The target is a Dabb family protein from the Terrabacteria group, and the sequence used here may be just one domain of it. The binder is a nanobody whose site takes in a helix, a neighboring strand, and nearby loop and helical residues.

Target sequence: MIRHVSIFTLKDGADLRQITRHLDEVRDRVPGPMMSSYGADLGLRVGNGGFATCFDFADEAAYRAWDTHPEHERIRREKIQPLLAGVQRCQFRVG

Starting nanobody: QVQLVESGGGVVQPGRSLRLSCAASGFTDDFNMLGWYRQAPGKQRELVAYITSGEGTTNYADSVKGRFTISRDNSKNTMYLQMNSLKPEDTAVYYCAALEQLRHTILKRHWGQGTQVTVSS

Here is the predicted structure of the unmutated complex.
């Protein structure tokens, strides 16, 4: 099992509710993750990112199919990326 | 264990109808969303239709809008997909899926085994 984690750096004035709604749309339209969780940073430490995602995949093939899915690419390009100043990503083995 | 079992697939001629069923078992309580997805040979799995638990909002892929109807019978824990005016491009394995809420922000996706739908002369 592979866990994919991302941390979003948000543009000034980005609406966290919009980011959540767009991720909900990806979740509903694009198959892939076995488990999903995402949300806004709690501000527990100075220097934190603004928003994080956590998705579990059965294997690398499932991750790549999800990452390259045409609906995912469209929503990412058209709706998510315009709200972001940057993204950091990490995939690691779980279990 | 959560289980989803599809039925109702088959071979039909263009213009005909099929109704798929998805029987759900092993759940403790709630789904966030129930849906149908399909995968044609050589293509990625794609959304066909889904229905949310709260408001019961339905959503459809553009390619099936007006032809397919998703519905749910809560008393039987069964979801249906009515497929009318079938076309050869609807040929695929159809999967029932459920999005279970385990904790506040943690969602787990469950899949059925799939049922083959073939639309050909």
């Amino acid at each position: 099992m592979i866990r994919h984690v991302s941390i979003f750096t948000l543009k000034d004035g980005a609406d966290l509710r919009q980011i959540t709604r767009h991720l909900d749309e990806v979740r509903d339209r694009v198959p892939g993750p076995m488990m999903s969780s995402y949300g806004a940073d709690l501000g527990l430490r100075v220097g934190n990112g603004g928003f994080a995602t956590c998705f579990d995949f059965a294997d690398e093939a499932a991750y790549r199919a999800w990452d390259t899915h045409p609906e995912h690419e469209r929503i990412r390009r058209e709706k998510i990326q315009p709200l972001l100043a940057g993204v950091q990503r990490c995939q690691f083995r779980v279990g | 264990q959560v289980q989803l079992v599809e039925s109702g697939g088959g071979v039909v001629q263009p213009g005909r109808s099929l109704r798929l069923s998805c029987a759900a078992s092993g759940f403790t309580d709630d789904f966030n969303m129930l849906g149908w997805y399909r995968q044609a040979p050589g293509k990625q799995r794609e959304l066909v239709a889904y229905i949310t638990s709260g408001e019961g909002t339905t959503n459809y892929a553009d390619s099936v809008k007006g032809r397919f109807t998703i519905s749910r019978d809560n008393s039987k824990n069964t979801m249906y997909l009515q497929m009318n005016s079938l076309k050869p491009e609807d040929t695929a394995v159809y999967y029932c899926a459920a999005l279970e809420q385990l904790r506040h922000t943690i969602l787990k996706r469950h899949w059925g085994q799939g049922t083959q739908v073939t639309v050909s002369s």

None of these binders has been made or tested, so every structure and outcome is a computed prediction. Residues are numbered sequentially along each chain, not by an antibody scheme. Each trial is built on, and compared with, the best design so far, which at first is the starting nanobody.

Q: Should Y50R be avoided?

A: Yes, predicted binding drops. The binder's Y50, in CDR2, rests against D28 on the target's helix. Arginine could in principle pair with that acid, but the variant has no reliable modelled pose, so the cause is uncertain.

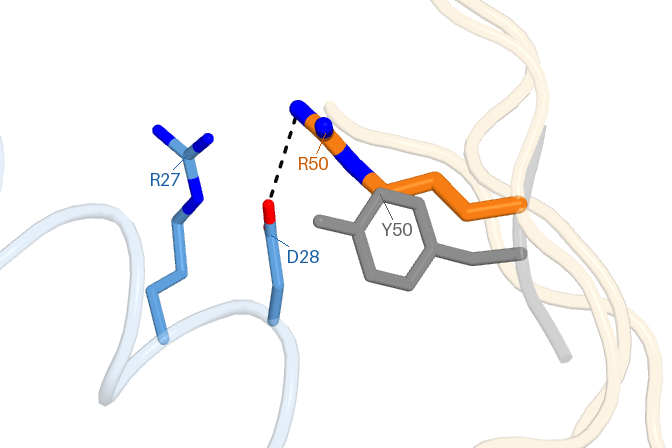
Y50R beside target R27 and D28, with the old side chain in gray, the new one in orange and target residues in blue. Only one of the repeated predictions is pictured each time, with dashes for its possible hydrogen bonds; the text counts only contacts that most of the models share.

Q: Is binding to the target diminished in the L107P variant?

A: Yes, it is predicted to be. L107, in CDR3, touches target R27 and makes a backbone-to-backbone hydrogen bond with target S36. No clear pose emerges with proline, which lacks an amide hydrogen and restricts the backbone, so it may disrupt this strand pairing.

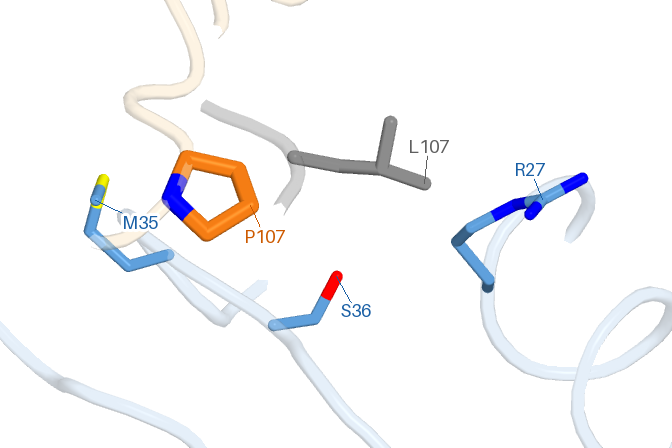
L107P laid onto the earlier design's pose, near target R27, M35 and S36.

Q: We are deciding which designs to keep, so should R109M bind worse than the best design so far?

A: Yes, it is expected to bind worse. In CDR3, R109 hydrogen bonds to the backbone of target R27, while its own backbone pairs with target M34. Methionine's side chain cannot donate a hydrogen bond, which may matter, though the variant cannot be placed with confidence.

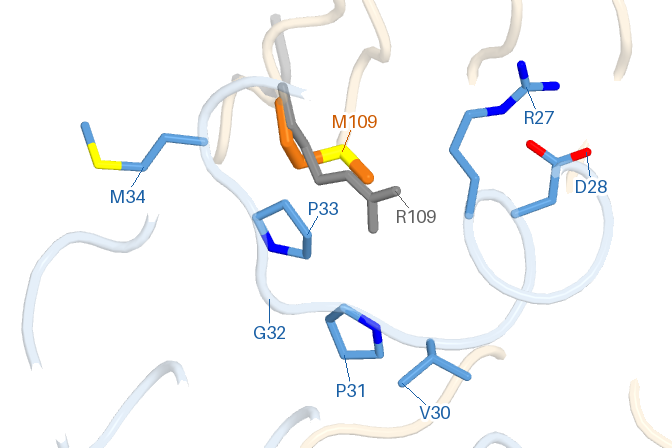
R109M overlaid on the earlier pose, with target residues including R27, P33 and M34.

Q: Would the binder bind better or worse after K108M?

A: Worse, by prediction. K108, in CDR3, lies against target M35. A second methionine looks like a reasonable neighbor, but there is no dependable pose, and the contacts do not explain the loss.

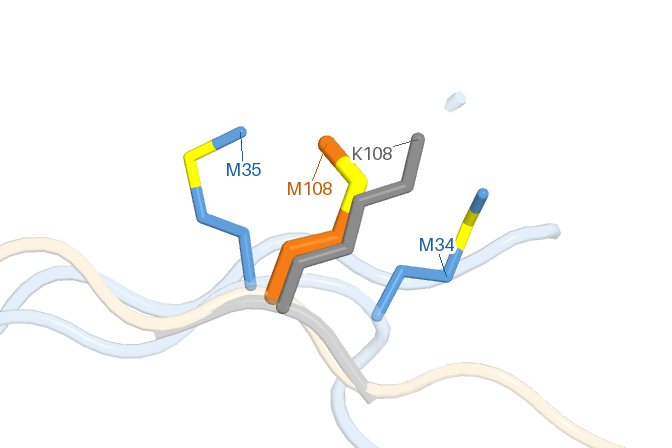
K108M next to target M34 and M35.

Q: Should the combination of T105N and R109M be avoided?

A: Yes, computed binding falls. T105, in CDR3, hydrogen bonds to target S37 through both backbone and side chain, and R109 bonds to target R27 and M34. The new contacts are unresolved. Since R109M is unfavorable alone, this says little about T105N.

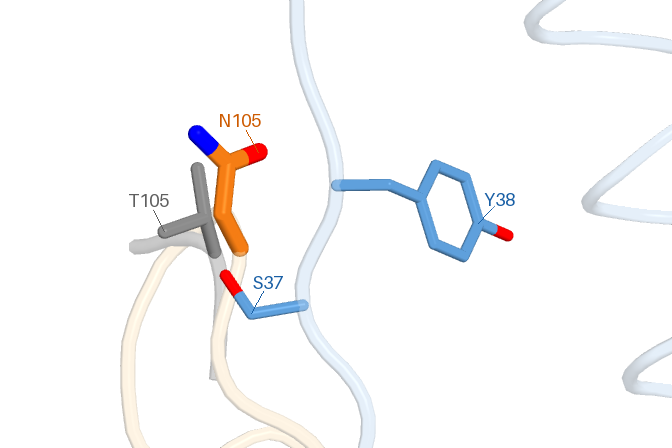
T105N placed on the earlier pose, beside target S37 and Y38.

Q: Does L99Q diminish binding?

A: Yes, modelled binding is diminished. L99, in CDR3, leans on target R27. Polar glutamine may be a poorer partner for the arginine's hydrocarbon stem, although no trustworthy pose confirms it.

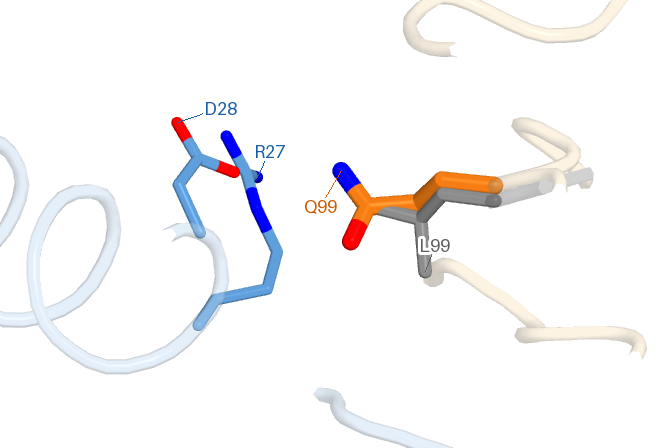
L99Q near target R27 and D28.

Q: Should we expect R109N to bind worse than the best design so far?

A: Yes, the prediction is worse. Asparagine can donate hydrogen bonds, but it may be too short to reach the backbone of target R27 as arginine does. Its placement is uncertain.

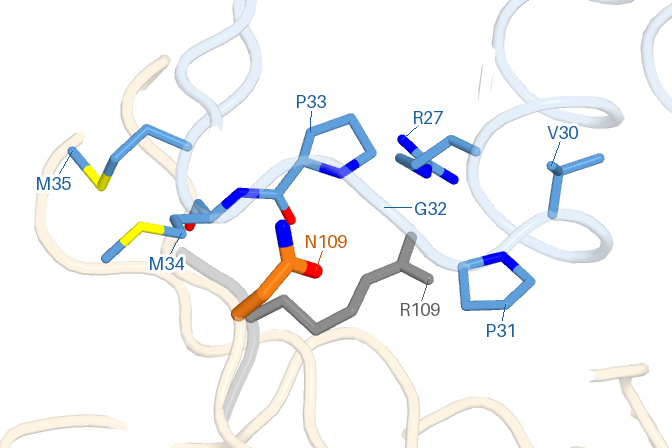
R109N superimposed on the earlier pose, with target residues including R27, M34 and M35.

Q: Would binding be better or worse after R109Q?

A: Worse, according to the prediction, and again without a settled pose. Glutamine is longer than asparagine, yet apparently still cannot stand in for arginine against target R27.

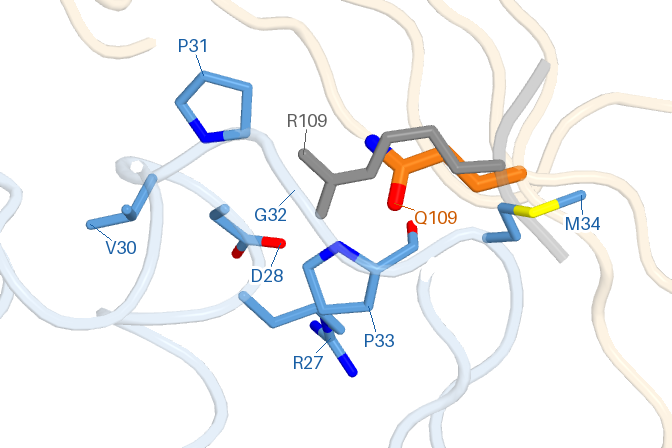
R109Q laid onto the earlier pose, with target residues including R27, P31 and M34.

Q: Is L107E a swap to avoid?

A: Yes, binding is predicted to drop. Glutamate might pair with target R27, but it gives up leucine's nonpolar contact with that residue, and no convincing pose results. The position seems to prefer a hydrophobic surface to an opposite charge.

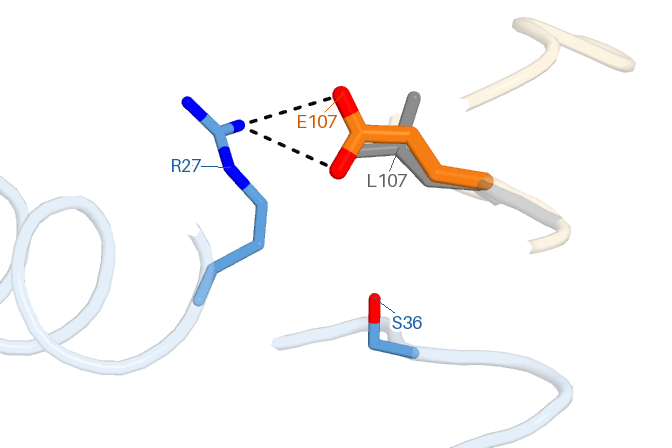
L107E beside target R27 and S36.

Q: Is binding diminished with Y50R and R109W together?

A: No, it is predicted to be about the same. R50 keeps the contact with target D28 and adds a salt bridge. W109 loses the hydrogen bond to target R27 but lies against R27 and P33, still pairing with target M34. Neither swap is carried forward from this trial, so the starting nanobody remains the best design so far.

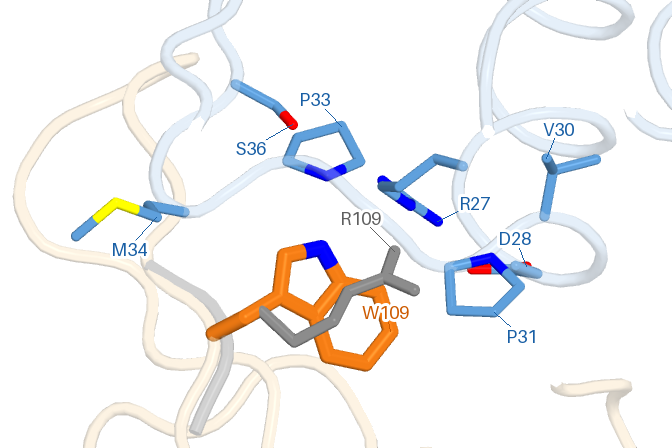
R109W among target residues including R27, P33 and M34.

Q: In choosing what to keep, should we expect M33H to bind worse?

A: No, computed binding is about the same. M33, in CDR1, only grazes target D28, whereas histidine sits against it and forms a hydrogen bond. The added contact brings no clear benefit, and the swap is left out.

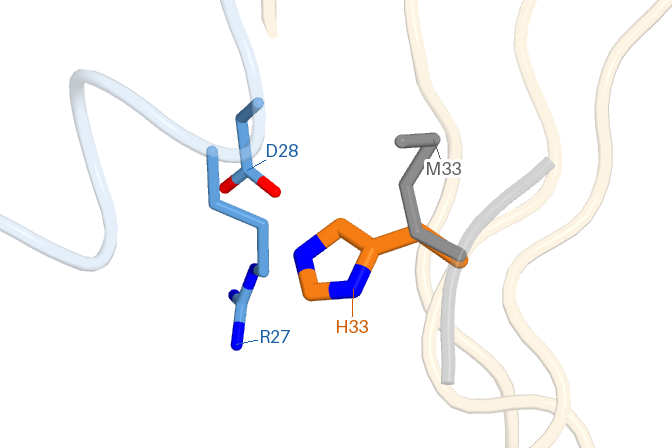
M33H near target R27 and D28.

Q: Would the binder bind better or worse after R109W alone?

A: Better, the prediction says, and W109 is carried forward. Tryptophan trades the hydrogen bond to target R27 for packing against that residue, and the backbone bond to target M34 survives. Arginine and tryptophan both end in broad, flat groups, which may be what methionine, asparagine and glutamine lack. The result also suggests that Y50R cancels this gain when the two are paired.

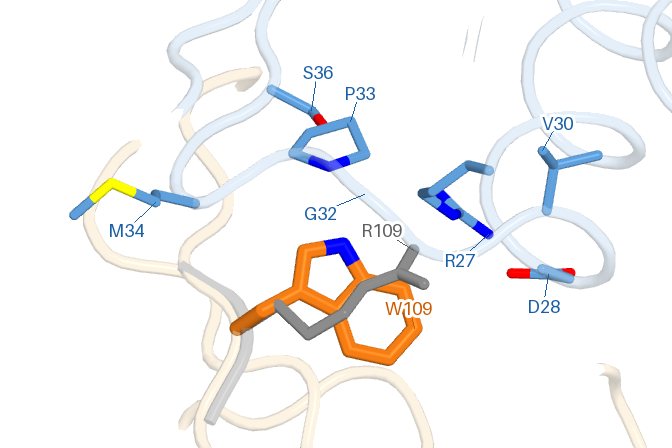
R109W with target residues including R27, M34 and S36.

Q: Should M33N with L99Q be avoided?

A: Yes, predicted binding drops, and the pose is unreliable. The swaps replace M33's faint contact with target D28 and L99's packing against target R27. L99Q is unfavorable alone in the starting nanobody and may be responsible, but the effect of M33N is not isolated.

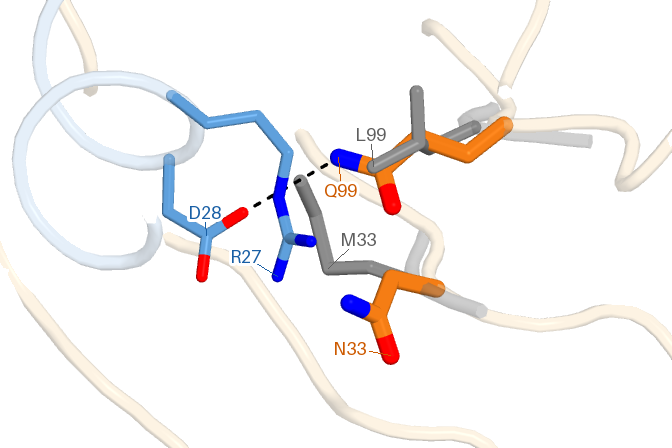
L99Q and M33N beside target R27 and D28.

Q: Is binding diminished in the variant with M33K and T105N?

A: No, it is predicted to be greatly enhanced, and both swaps join W109. Where methionine hardly reaches, K33 packs against target D28 and forms a salt bridge, though it also comes near the like charge of target R27. N105 keeps the backbone hydrogen bond to target S37 but loses threonine's side-chain bond. Elsewhere, binder N59 loses its bond to target R29, and binder L102 leaves target M35. Since the swaps arrive together, neither can take sole credit.

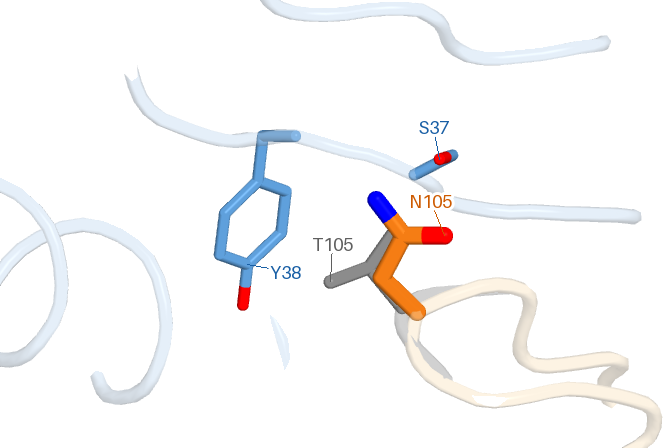
T105N next to target S37 and Y38.

Q: As we sort the designs, should N105H bind worse than the best design so far?

A: Yes, it is expected to, so N105 stays. Asparagine and histidine both make the backbone hydrogen bond to target S37, which leaves the difference unexplained by the contacts.

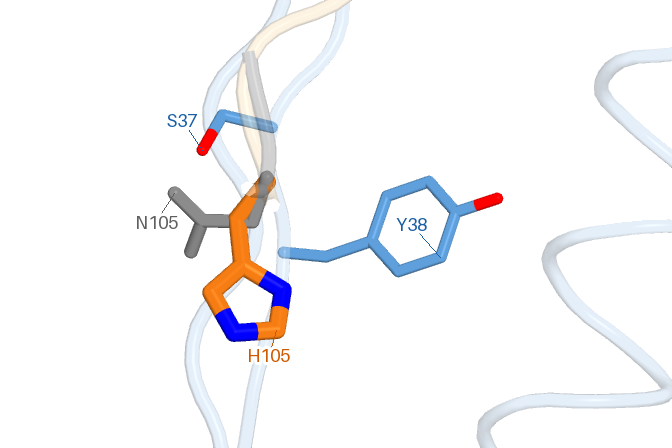
N105H beside target S37 and Y38.

Q: Would binding be better or worse after L99Y and N105Y?

A: Far worse, as modelled. Bulky rings replace the leucine against target R27 and the asparagine at target S37, and no credible pose remains. Crowding is a plausible cause, but it could arise at either position.

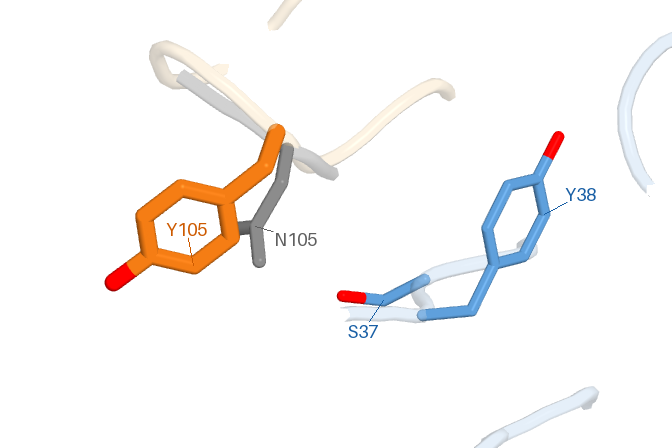
N105Y near target S37 and Y38.

Q: Should K33L be avoided?

A: No, it boosts predicted binding, and L33 is kept. Leucine still packs against target D28, giving up the salt bridge but removing the positive charge near target R27. Binder N32 gains a hydrogen bond to that arginine, and binder L102 returns to target M35. Filling this spot without charge repulsion seems to be worth more than pairing with the acid.

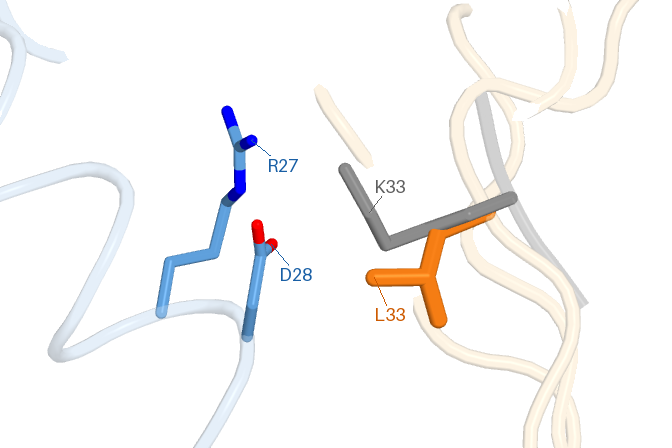
K33L beside target R27 and D28.

Q: Does L107W diminish binding?

A: No, computed binding is enhanced, and W107 is carried forward. Leucine packs only against target R27, while tryptophan also spreads over target S36, S37 and Y38 and preserves the backbone bond to S36. Binder N105 gains a hydrogen bond to the backbone of target Y38, while binder N32 loses its bond to target R27. Wider coverage of the strand probably accounts for the gain.

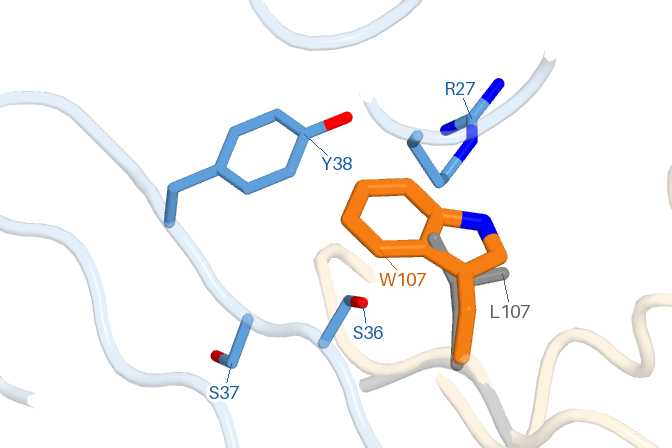
L107W with target R27, S36, S37 and Y38.

Q: With these swaps in place, should Y50R bind worse than the best design so far?

A: Yes, it is predicted to bind far worse. R50 keeps tyrosine's contact with target D28 and adds a salt bridge, and binder W109 gains packing against target R27 and P33. However, binder N105 loses its bond to target Y38. These contacts do not readily explain so large a drop, but its direction agrees with the earlier Y50R trials.

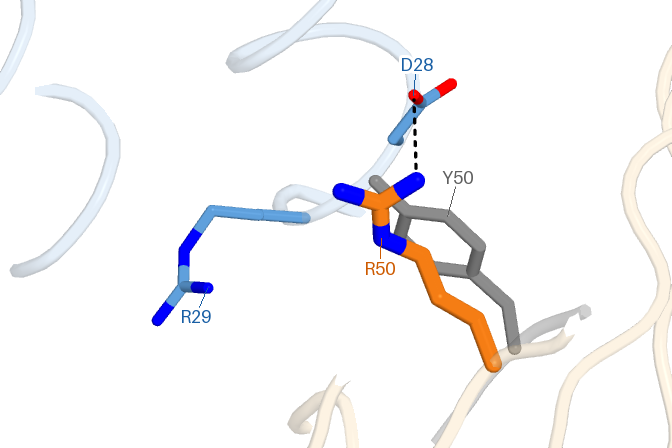
Y50R near target D28 and R29.

The best design overall is the one from the L107W trial. It differs from the starting nanobody by M33L, T105N, L107W and R109W, has a confidently modelled interface, and is predicted to bind far better.

Final nanobody: QVQLVESGGGVVQPGRSLRLSCAASGFTDDFNLLGWYRQAPGKQRELVAYITSGEGTTNYADSVKGRFTISRDNSKNTMYLQMNSLKPEDTAVYYCAALEQLRHNIWKWHWGQGTQVTVSS

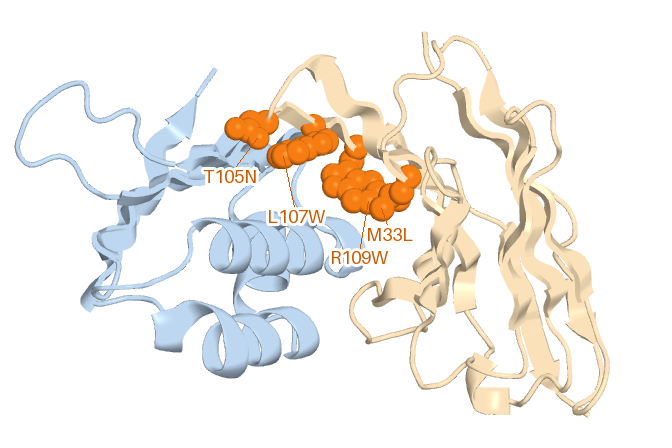
The whole final complex, with the target in pale blue, the binder in pale orange and side chains that differ from the start as orange spheres.

So what does this target want from a binder? The predictions favor a CDR3 that runs along its strand, with the backbones of binder positions 105, 107 and 109 bonding to target S37, S36 and M34. Tryptophan is preferred at both 107 and 109, although W109's packing against target R27 is absent from the final model. Asparagine does better than histidine at 105. Binder L99 against target R27 and binder K108 against target M35 are worth retaining.

At the helix, the predictions favor leucine at binder position 33 and tyrosine at 50, both resting on target D28. The nanobody's framework completes the interface, with Y37, R45 and W111 around target P31, L47 at target R29, and Q44 at target A65 and H69, though no trial varies these positions.

The predictions argue against proline or glutamate at 107, methionine, asparagine or glutamine at 109, methionine at 108, glutamine at 99, paired tyrosines at 99 and 105, and arginine at 50. Although target R27 and D28 are charged, the best predicted design meets them mainly with nonpolar and aromatic side chains and forms no salt bridge to either.